Researcher: The binder, a nanobody, covers a helical surface of a DUF4296 domain-containing protein from Pontibacter, where hydrophobic side chains lie among acidic ones.

The target sequence is: MVPQEKMVRILADVHTAEAIIETSVIYPDTSLMVFNREQEEILKKHGVSKEDFRTSYRYYLDNLREMDKLYEIIVDTLSVRESKAQAAGSSEQQ

The starting nanobody is: DVQLQASGGGSVQAGGSLRLSCVASQNISSFYYIGWYRQVPGSQRERVALIIFGLISYAGSVEGRFTISRDNAKNSIYLQMNNLKPEDSAVYYCRAFLKRSYWGQGTQVTVSS

Computed backbone of the complex, before any changes:
């Protein structure tokens, strides 16, 4: 199970990159998610395997309250990113 | 202050089809996710189908039988339910997330054997 904080960072990166996890309508669940090159690089950046990400993502899809908590944080994270280039990567401010 | 109104439920025999509709009071293209959940008495609501990240995610129990779709011009999503089974009987709710989650009122689906 990937920690919530790391899931937030991964999913915020996915949204920022405008990358979409395009599974060729692959269901019933996220176990067959196909990752494009950019998404694979995001997972590697955070040290998360595809399988661990799929397991954690399915947990959120099946747990309403945890999904809402996750997305509240993701929305806040994306809003902060738009307001300023803050995060570890934006410390050039010197 | 998002309003969601679900409709289209009813009674059908096993193997039949129904199409649910959910109309939002505002532009659905702004939502981070939107989709369908269902609940039988005494159980928690469970995911049926979600549009999230531009992806569609289905519960395994409805795979290949249900299709979610959206019509942005009508601020609506739909759930086409084919090959219905008695275990699909539930109250179906639409749900959306903008800055917080919102629920529609339920619509009853009853599948008789």
């Amino acid at each position: 199970m990937v920690p919530q904080e790391k899931m937030v960072r991964i999913l915020a990166d996915v949204h920022t990159a405008e990358a979409i996890i395009e599974t060729s309508v692959i269901y019933p669940d996220t176990s067959l998610m196909v990752f494009n090159r950019e998404q694979e690089e995001i997972l590697k950046k955070h040290g998360v395997s595809k399988e661990d990400f799929r397991t954690s993502y399915r947990y959120y899809l099946d747990n309403l309250r945890e999904m809402d908590k996750l997305y509240e944080i993701i929305v806040d994270t994306l809003s902060v990113r738009e307001s300023k280039a803050q995060a570890a990567g934006s410390s050039e401010q010197q | 202050d998002v309003q969601l109104q679900a409709s289209g439920g009813g009674s059908v025999q096993a193997g039949g089809s129904l199409r649910l509709s959910c109309v939002a009071s505002q532009n659905i293209s702004s939502f981070y996710y939107i989709g369908w959940y269902r609940q039988v008495p005494g159980s928690q609501r469970e995911r049926v189908a979600l549009i999230i990240f531009g992806l569609i995610s289905y519960a395994g129990s409805v795979e290949g039988r249900f299709t979610i779709s959206r019509d942005n011009a009508k601020n609506s999503i739909y759930l086409q339910m084919n090959n219905l089974k008695p275990e699909d009987s539930a109250v179906y709710y639409c749900r959306a997330f903008l800055k917080r989650s919102y629920w529609g009122q339920g619509t009853q689906v009853t599948v008789s054997s």

How do they meet?

Modeller: The structures and binding effects I describe are all computed, and none is an experimental measurement. Numbering runs sequentially along each chain rather than following an antibody scheme.

The binder's Tyr32, Tyr33, Ile52, Phe53 and Phe97 surround target Tyr71. Binder Tyr33 and Ser101 hydrogen-bond to target Asp68, which also pairs with binder Arg95. From the framework, Tyr37 and Trp103 cover target Leu64, while Arg47 engages target Leu61 and Asp62. Each mutant is compared with the parent, the best design so far.

Researcher: What does G54R/R95N, in CDR2 and CDR3, do?

Modeller: It gives a predicted gain and becomes the parent. Binder Gly54 has no steady contact, whereas Arg54 lies against target Phe35 and forms salt bridges with Glu18 and Glu22. Binder Asn95 gives up arginine's contacts with target Leu64 and Asp68. The pose shifts, bringing binder Phe53 onto target Phe35 and taking binder Ile52 off target Tyr71. The new charge pairs plausibly outweigh the lost one, though neither mutation is isolated.

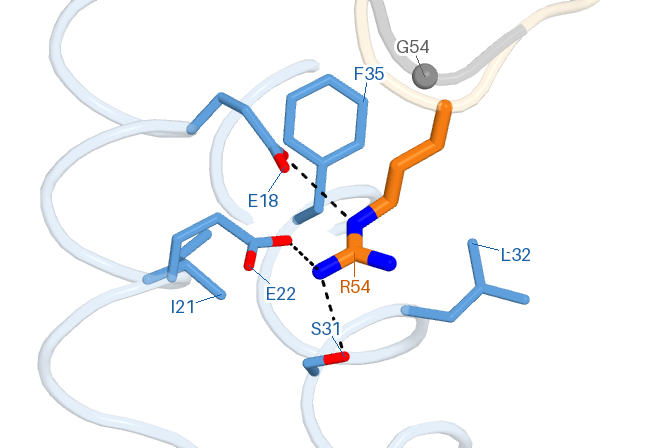
G54R near target Glu18, Glu22 and Phe35, with the old binder overlaid on the new pose, the old side chain gray, the new one orange and target residues blue. Each close-up shows one of several predicted models, with close polar atoms joined by dashes; the text goes by what most predictions agree on, which may be fewer bonds.

Researcher: And F53N/R54N, both in CDR2?

Modeller: That is a predicted loss. Binder Phe53 touches target Leu11, Val14, His15 and Phe35, but asparagine keeps only His15. Neutral Asn54 on the binder loses the salt bridges and merely grazes the target. Either mutation could be responsible.

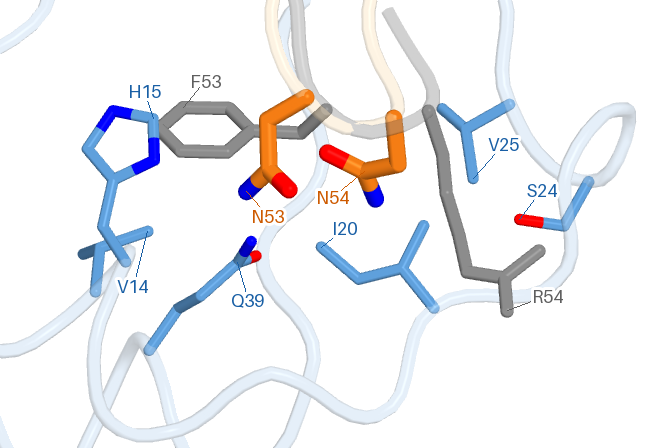
F53N/R54N near target Val14, His15 and Gln39, with the old binder overlaid on the new pose.

Researcher: What about Y33R/F53N, which brings in CDR1?

Modeller: It also comes out as a predicted loss. Binder Arg33 keeps target Met67, loses Tyr71 and replaces tyrosine's hydrogen bond to Asp68 with a salt bridge. Binder Asn53 hydrogen-bonds to target His15 but leaves Leu11 and Phe35. A polar amide may suit that largely hydrophobic patch poorly, but this pair cannot separate the effects.

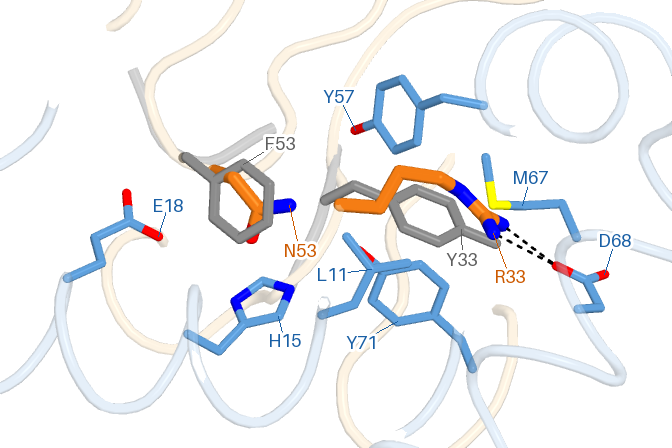
Y33R/F53N with target His15, Met67, Asp68 and Tyr71.

Researcher: How does Y33L/F53Y fare?

Modeller: The predicted loss is large, and the binder cannot be placed reliably, so its new contacts are unknown. Leucine cannot supply binder Tyr33's hydrogen bond to target Asp68, and binder Tyr53 adds a hydroxyl where the parent has mostly hydrophobic neighbours. Both might contribute.

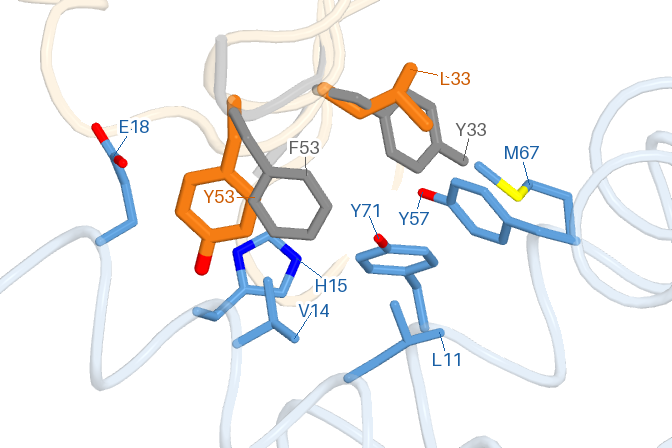
Y33L/F53Y overlaid on the parent's pose, near target Leu11, His15, Met67 and Tyr71.

Researcher: And Y33V alone?

Modeller: This single mutation brings a large predicted loss, with no dependable pose. Binder Tyr33 rests on target Met67 and Tyr71 while bonding to Asp68. I infer that valine lacks the reach and polar tip this position needs.

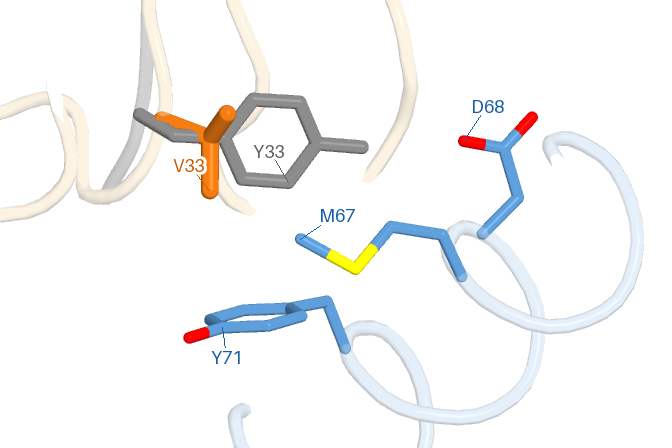
Y33V overlaid on the parent's pose, beside target Met67, Asp68 and Tyr71.

Researcher: What happens with S57A/S101R, in CDR2 and CDR3?

Modeller: Predicted binding is essentially unchanged, so the parent stays. Binder residue 57 only brushes target Leu61 either way. Binder Ser101 hardly reaches target Asp68, whereas arginine forms a salt bridge with it and touches Leu64. However, binder Arg54 loses its bridge to target Glu22, which may cancel the benefit.

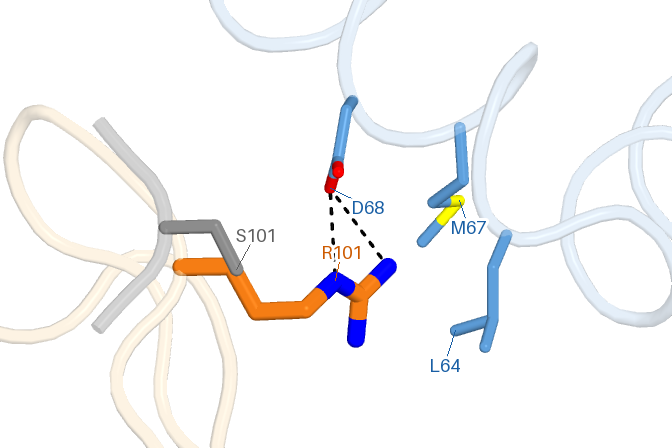
S101R with target Leu64, Met67 and Asp68.

Researcher: What does F53K/R54G do?

Modeller: A loss is predicted, and the pose shifts. Binder Lys53 retains only target His15 from phenylalanine's contacts, while binder Gly54 has no side chain to pair with the target's glutamates. Moving the positive charge one position along apparently does not replace those bridges.

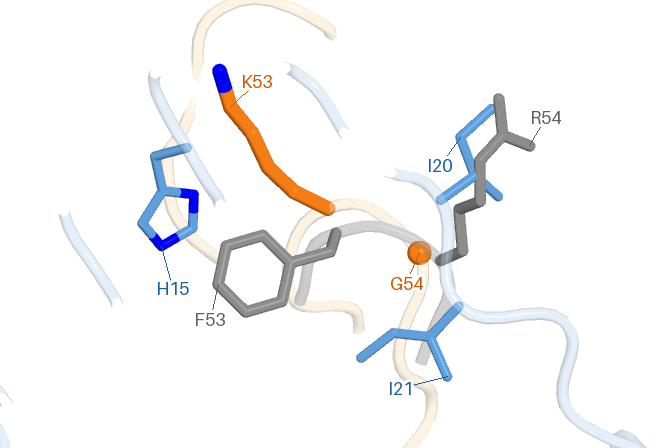
F53K/R54G near target His15, Ile20 and Ile21, with the old binder overlaid on the new pose.

Researcher: And Y32H/Y33V, side by side in CDR1?

Modeller: The result is a large predicted loss, with the placement uncertain. In the parent, binder Tyr32 spans target His15, Tyr71, Val75 and Leu78, which the smaller histidine might cover less well. Y33V is already very damaging alone, though, so histidine's share is unknown.

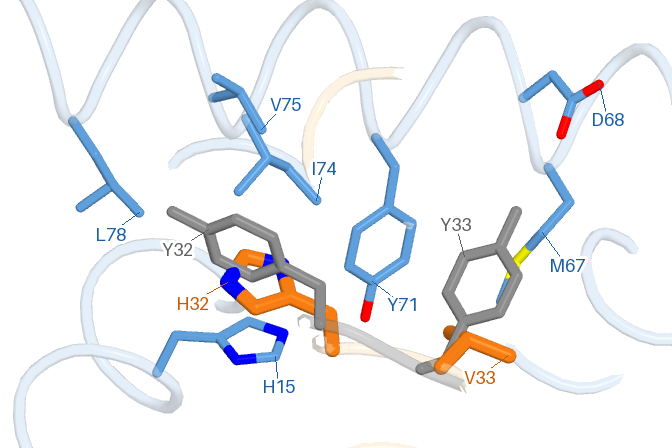
Y32H/Y33V overlaid on the parent's pose, near target Asp68, Tyr71, Val75 and Leu78.

Researcher: How about R54N/S101D?

Modeller: It shows a large predicted loss and no trustworthy pose. Binder Asn54 removes the charge that pairs with target Glu18 and Glu22, and binder Asp101 would put an acid near target Asp68. Both plausibly worsen the match to this acidic surface.

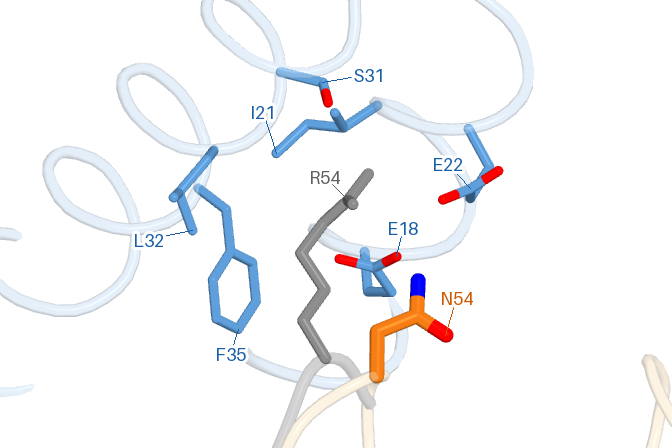
R54N overlaid on the parent's pose, near target Glu18, Glu22 and Phe35.

Researcher: What comes of Y32F/F97V, in CDR1 and CDR3?

Modeller: A large predicted loss follows, leaving the new contacts unresolved. The parent's Tyr32 and Phe97 both lie against target Tyr71 and Val75, and its Phe97 also meets target Glu72. Losing a ring is a bigger chemical change than losing a hydroxyl, but either could matter here.

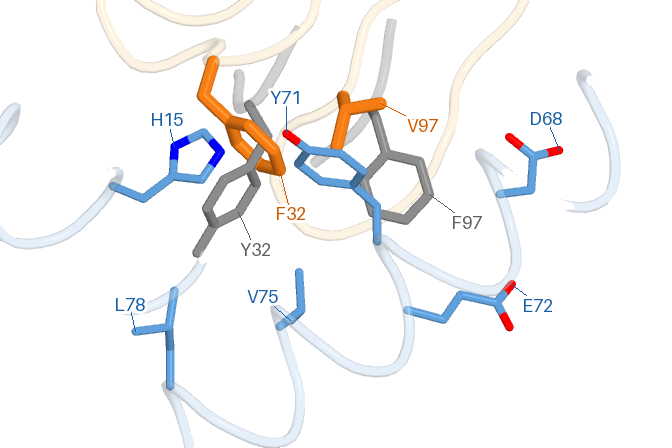
Y32F/F97V overlaid on the parent's pose, near target Tyr71, Glu72 and Val75.

Researcher: And Y32T/F97Q at the same positions?

Modeller: Again the predicted loss is large, and no pose is convincing. Polar side chains replace both binder rings over target Tyr71 and Val75, suggesting that this stretch of helix prefers broad hydrophobic cover.

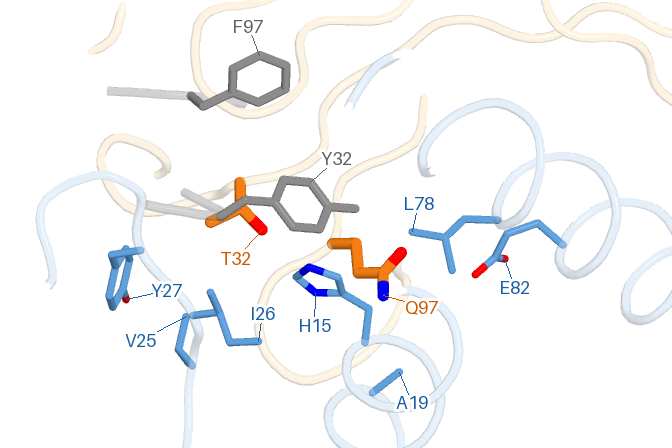
Y32T/F97Q with target His15, Tyr27, Leu78 and Glu82.

Researcher: What about F53W/R54I?

Modeller: That mutant has a large predicted loss and no reliable placement. Tryptophan may crowd binder Phe53's site beside target Val14 and His15, while isoleucine cannot reproduce binder Arg54's salt bridges. Extra hydrophobic bulk does not seem to be enough.

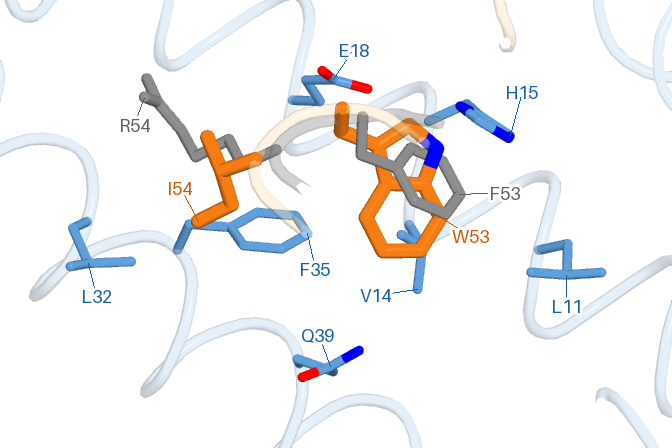
F53W/R54I with target Val14, His15, Glu18 and Phe35.

Researcher: How does F53A/L55M, also in CDR2, fare?

Modeller: It produces a large predicted gain and becomes the parent. Binder Ala53 gives up target Leu11, Val14 and His15, and sits against Glu18 and Phe35. Binder Leu55 has no steady contact, but Met55 reaches target Phe35 and Tyr57. A small residue may let the loop settle while flexible methionine takes over the hydrophobic packing. Neither earns the credit alone, but the ring at 53 is dispensable in this combination.

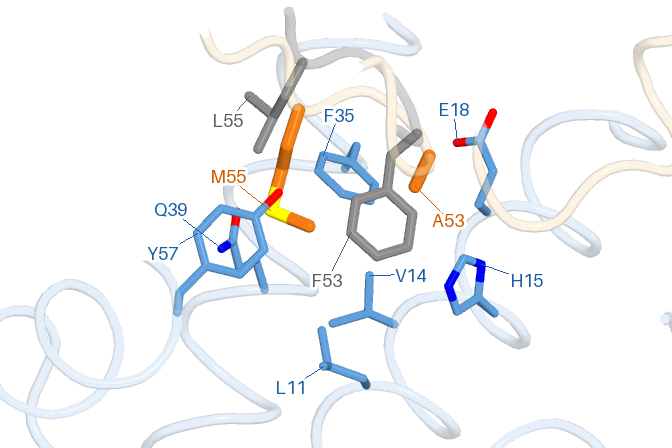
F53A/L55M with target His15, Glu18, Phe35 and Tyr57.

Researcher: And I52F, in the same loop?

Modeller: The prediction is a large loss. Binder Ile52 touches target Tyr57, and phenylalanine adds Leu11 and His15. Yet binder Ala53 loses its contact with target Glu18, binder Arg54 its bridge to that glutamate, and binder Met55 its contact with target Phe35. The bigger ring seems to gain contacts by displacing its neighbours.

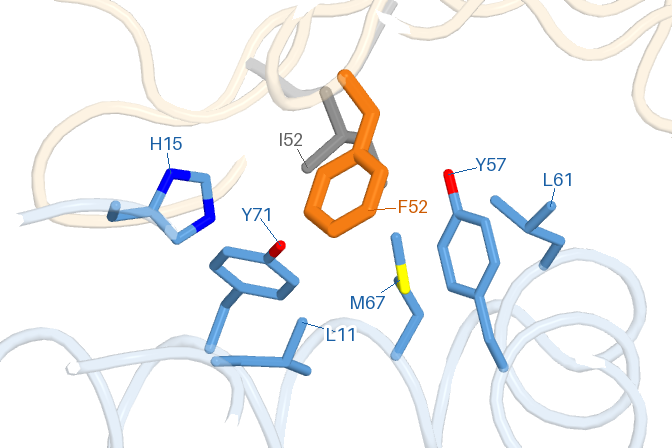
I52F with target Leu11, His15 and Tyr57.

Researcher: What does Y32L/A53V do?

Modeller: It leads to a predicted loss. Binder Leu32 keeps target His15 and Tyr71 but no longer reaches Val75 or Leu78. Binder Val53 adds target His15, while binder Met55 comes off target Phe35. Shorter reach at 32 or crowding at 53 could explain it.

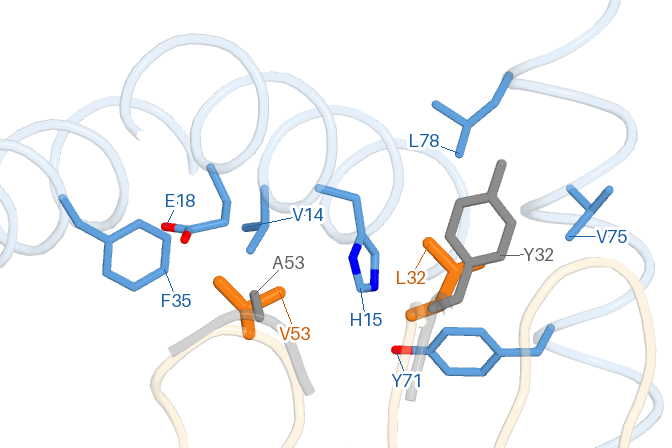
Y32L/A53V with target His15, Phe35, Tyr71, Val75 and Leu78.

Researcher: And Y33R alone?

Modeller: This is a predicted gain, and it is carried forward. Binder Arg33 keeps target Met67, releases Tyr71 and turns the hydrogen bond with Asp68 into a salt bridge. Binder Ile52 now touches target Tyr71, and binder Ser57 meets target Leu61. Arginine probably works because it offers both reach and a complementary charge. That points to F53N in the earlier Y33R/F53N loss, although the parents differ.

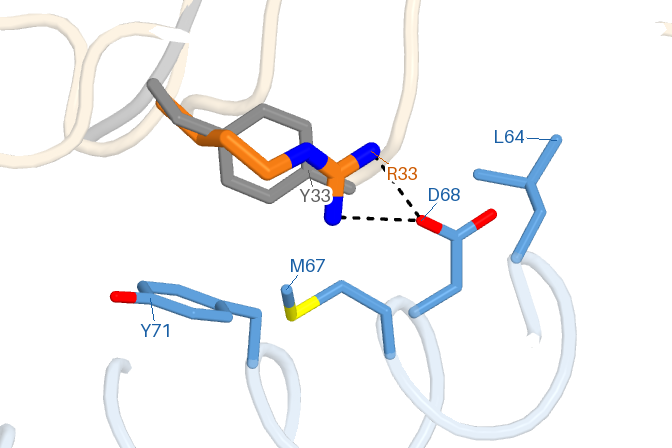
Y33R with target Leu64, Met67, Asp68 and Tyr71.

Researcher: Which design is best overall?

Modeller: The one carrying Y33R/F53A/G54R/L55M/R95N, a large predicted gain over the start, with a confidently modelled interface.

Its sequence is: DVQLQASGGGSVQAGGSLRLSCVASQNISSFYRIGWYRQVPGSQRERVALIIARMISYAGSVEGRFTISRDNAKNSIYLQMNNLKPEDSAVYYCNAFLKRSYWGQGTQVTVSS

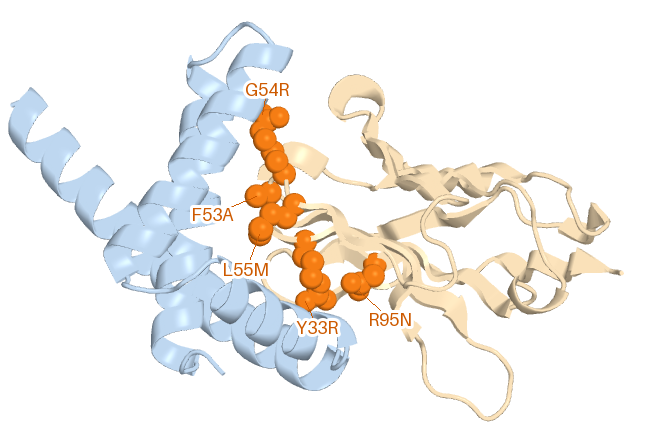
The final complex, with the target pale blue, the binder pale orange and side chains that differ from the start as orange spheres.

Researcher: What does this target want from a binder?

Modeller: The predictions favor long, positive side chains at binder positions 33 and 54, facing target Asp68 and Glu18. They favor aromatic cover of target Tyr71 and Val75 by binder Tyr32 and Phe97, though those positions change only in double mutants. In CDR2, the preferred combination is a moderately sized Ile52, a small Ala53 and a flexible Met55, together covering target Phe35 and Tyr57. Framework Tyr37, Arg47 and Trp103 retain their contacts around target Leu61 to Leu64, but no mutant tests them.

The predictions argue against short aliphatic residues at binder position 33 and a bulky ring at 52. With less certainty, because the evidence comes from paired mutations, they also discourage removing the charge at 54, shrinking the rings at 32 and 97, or placing an acid at 101.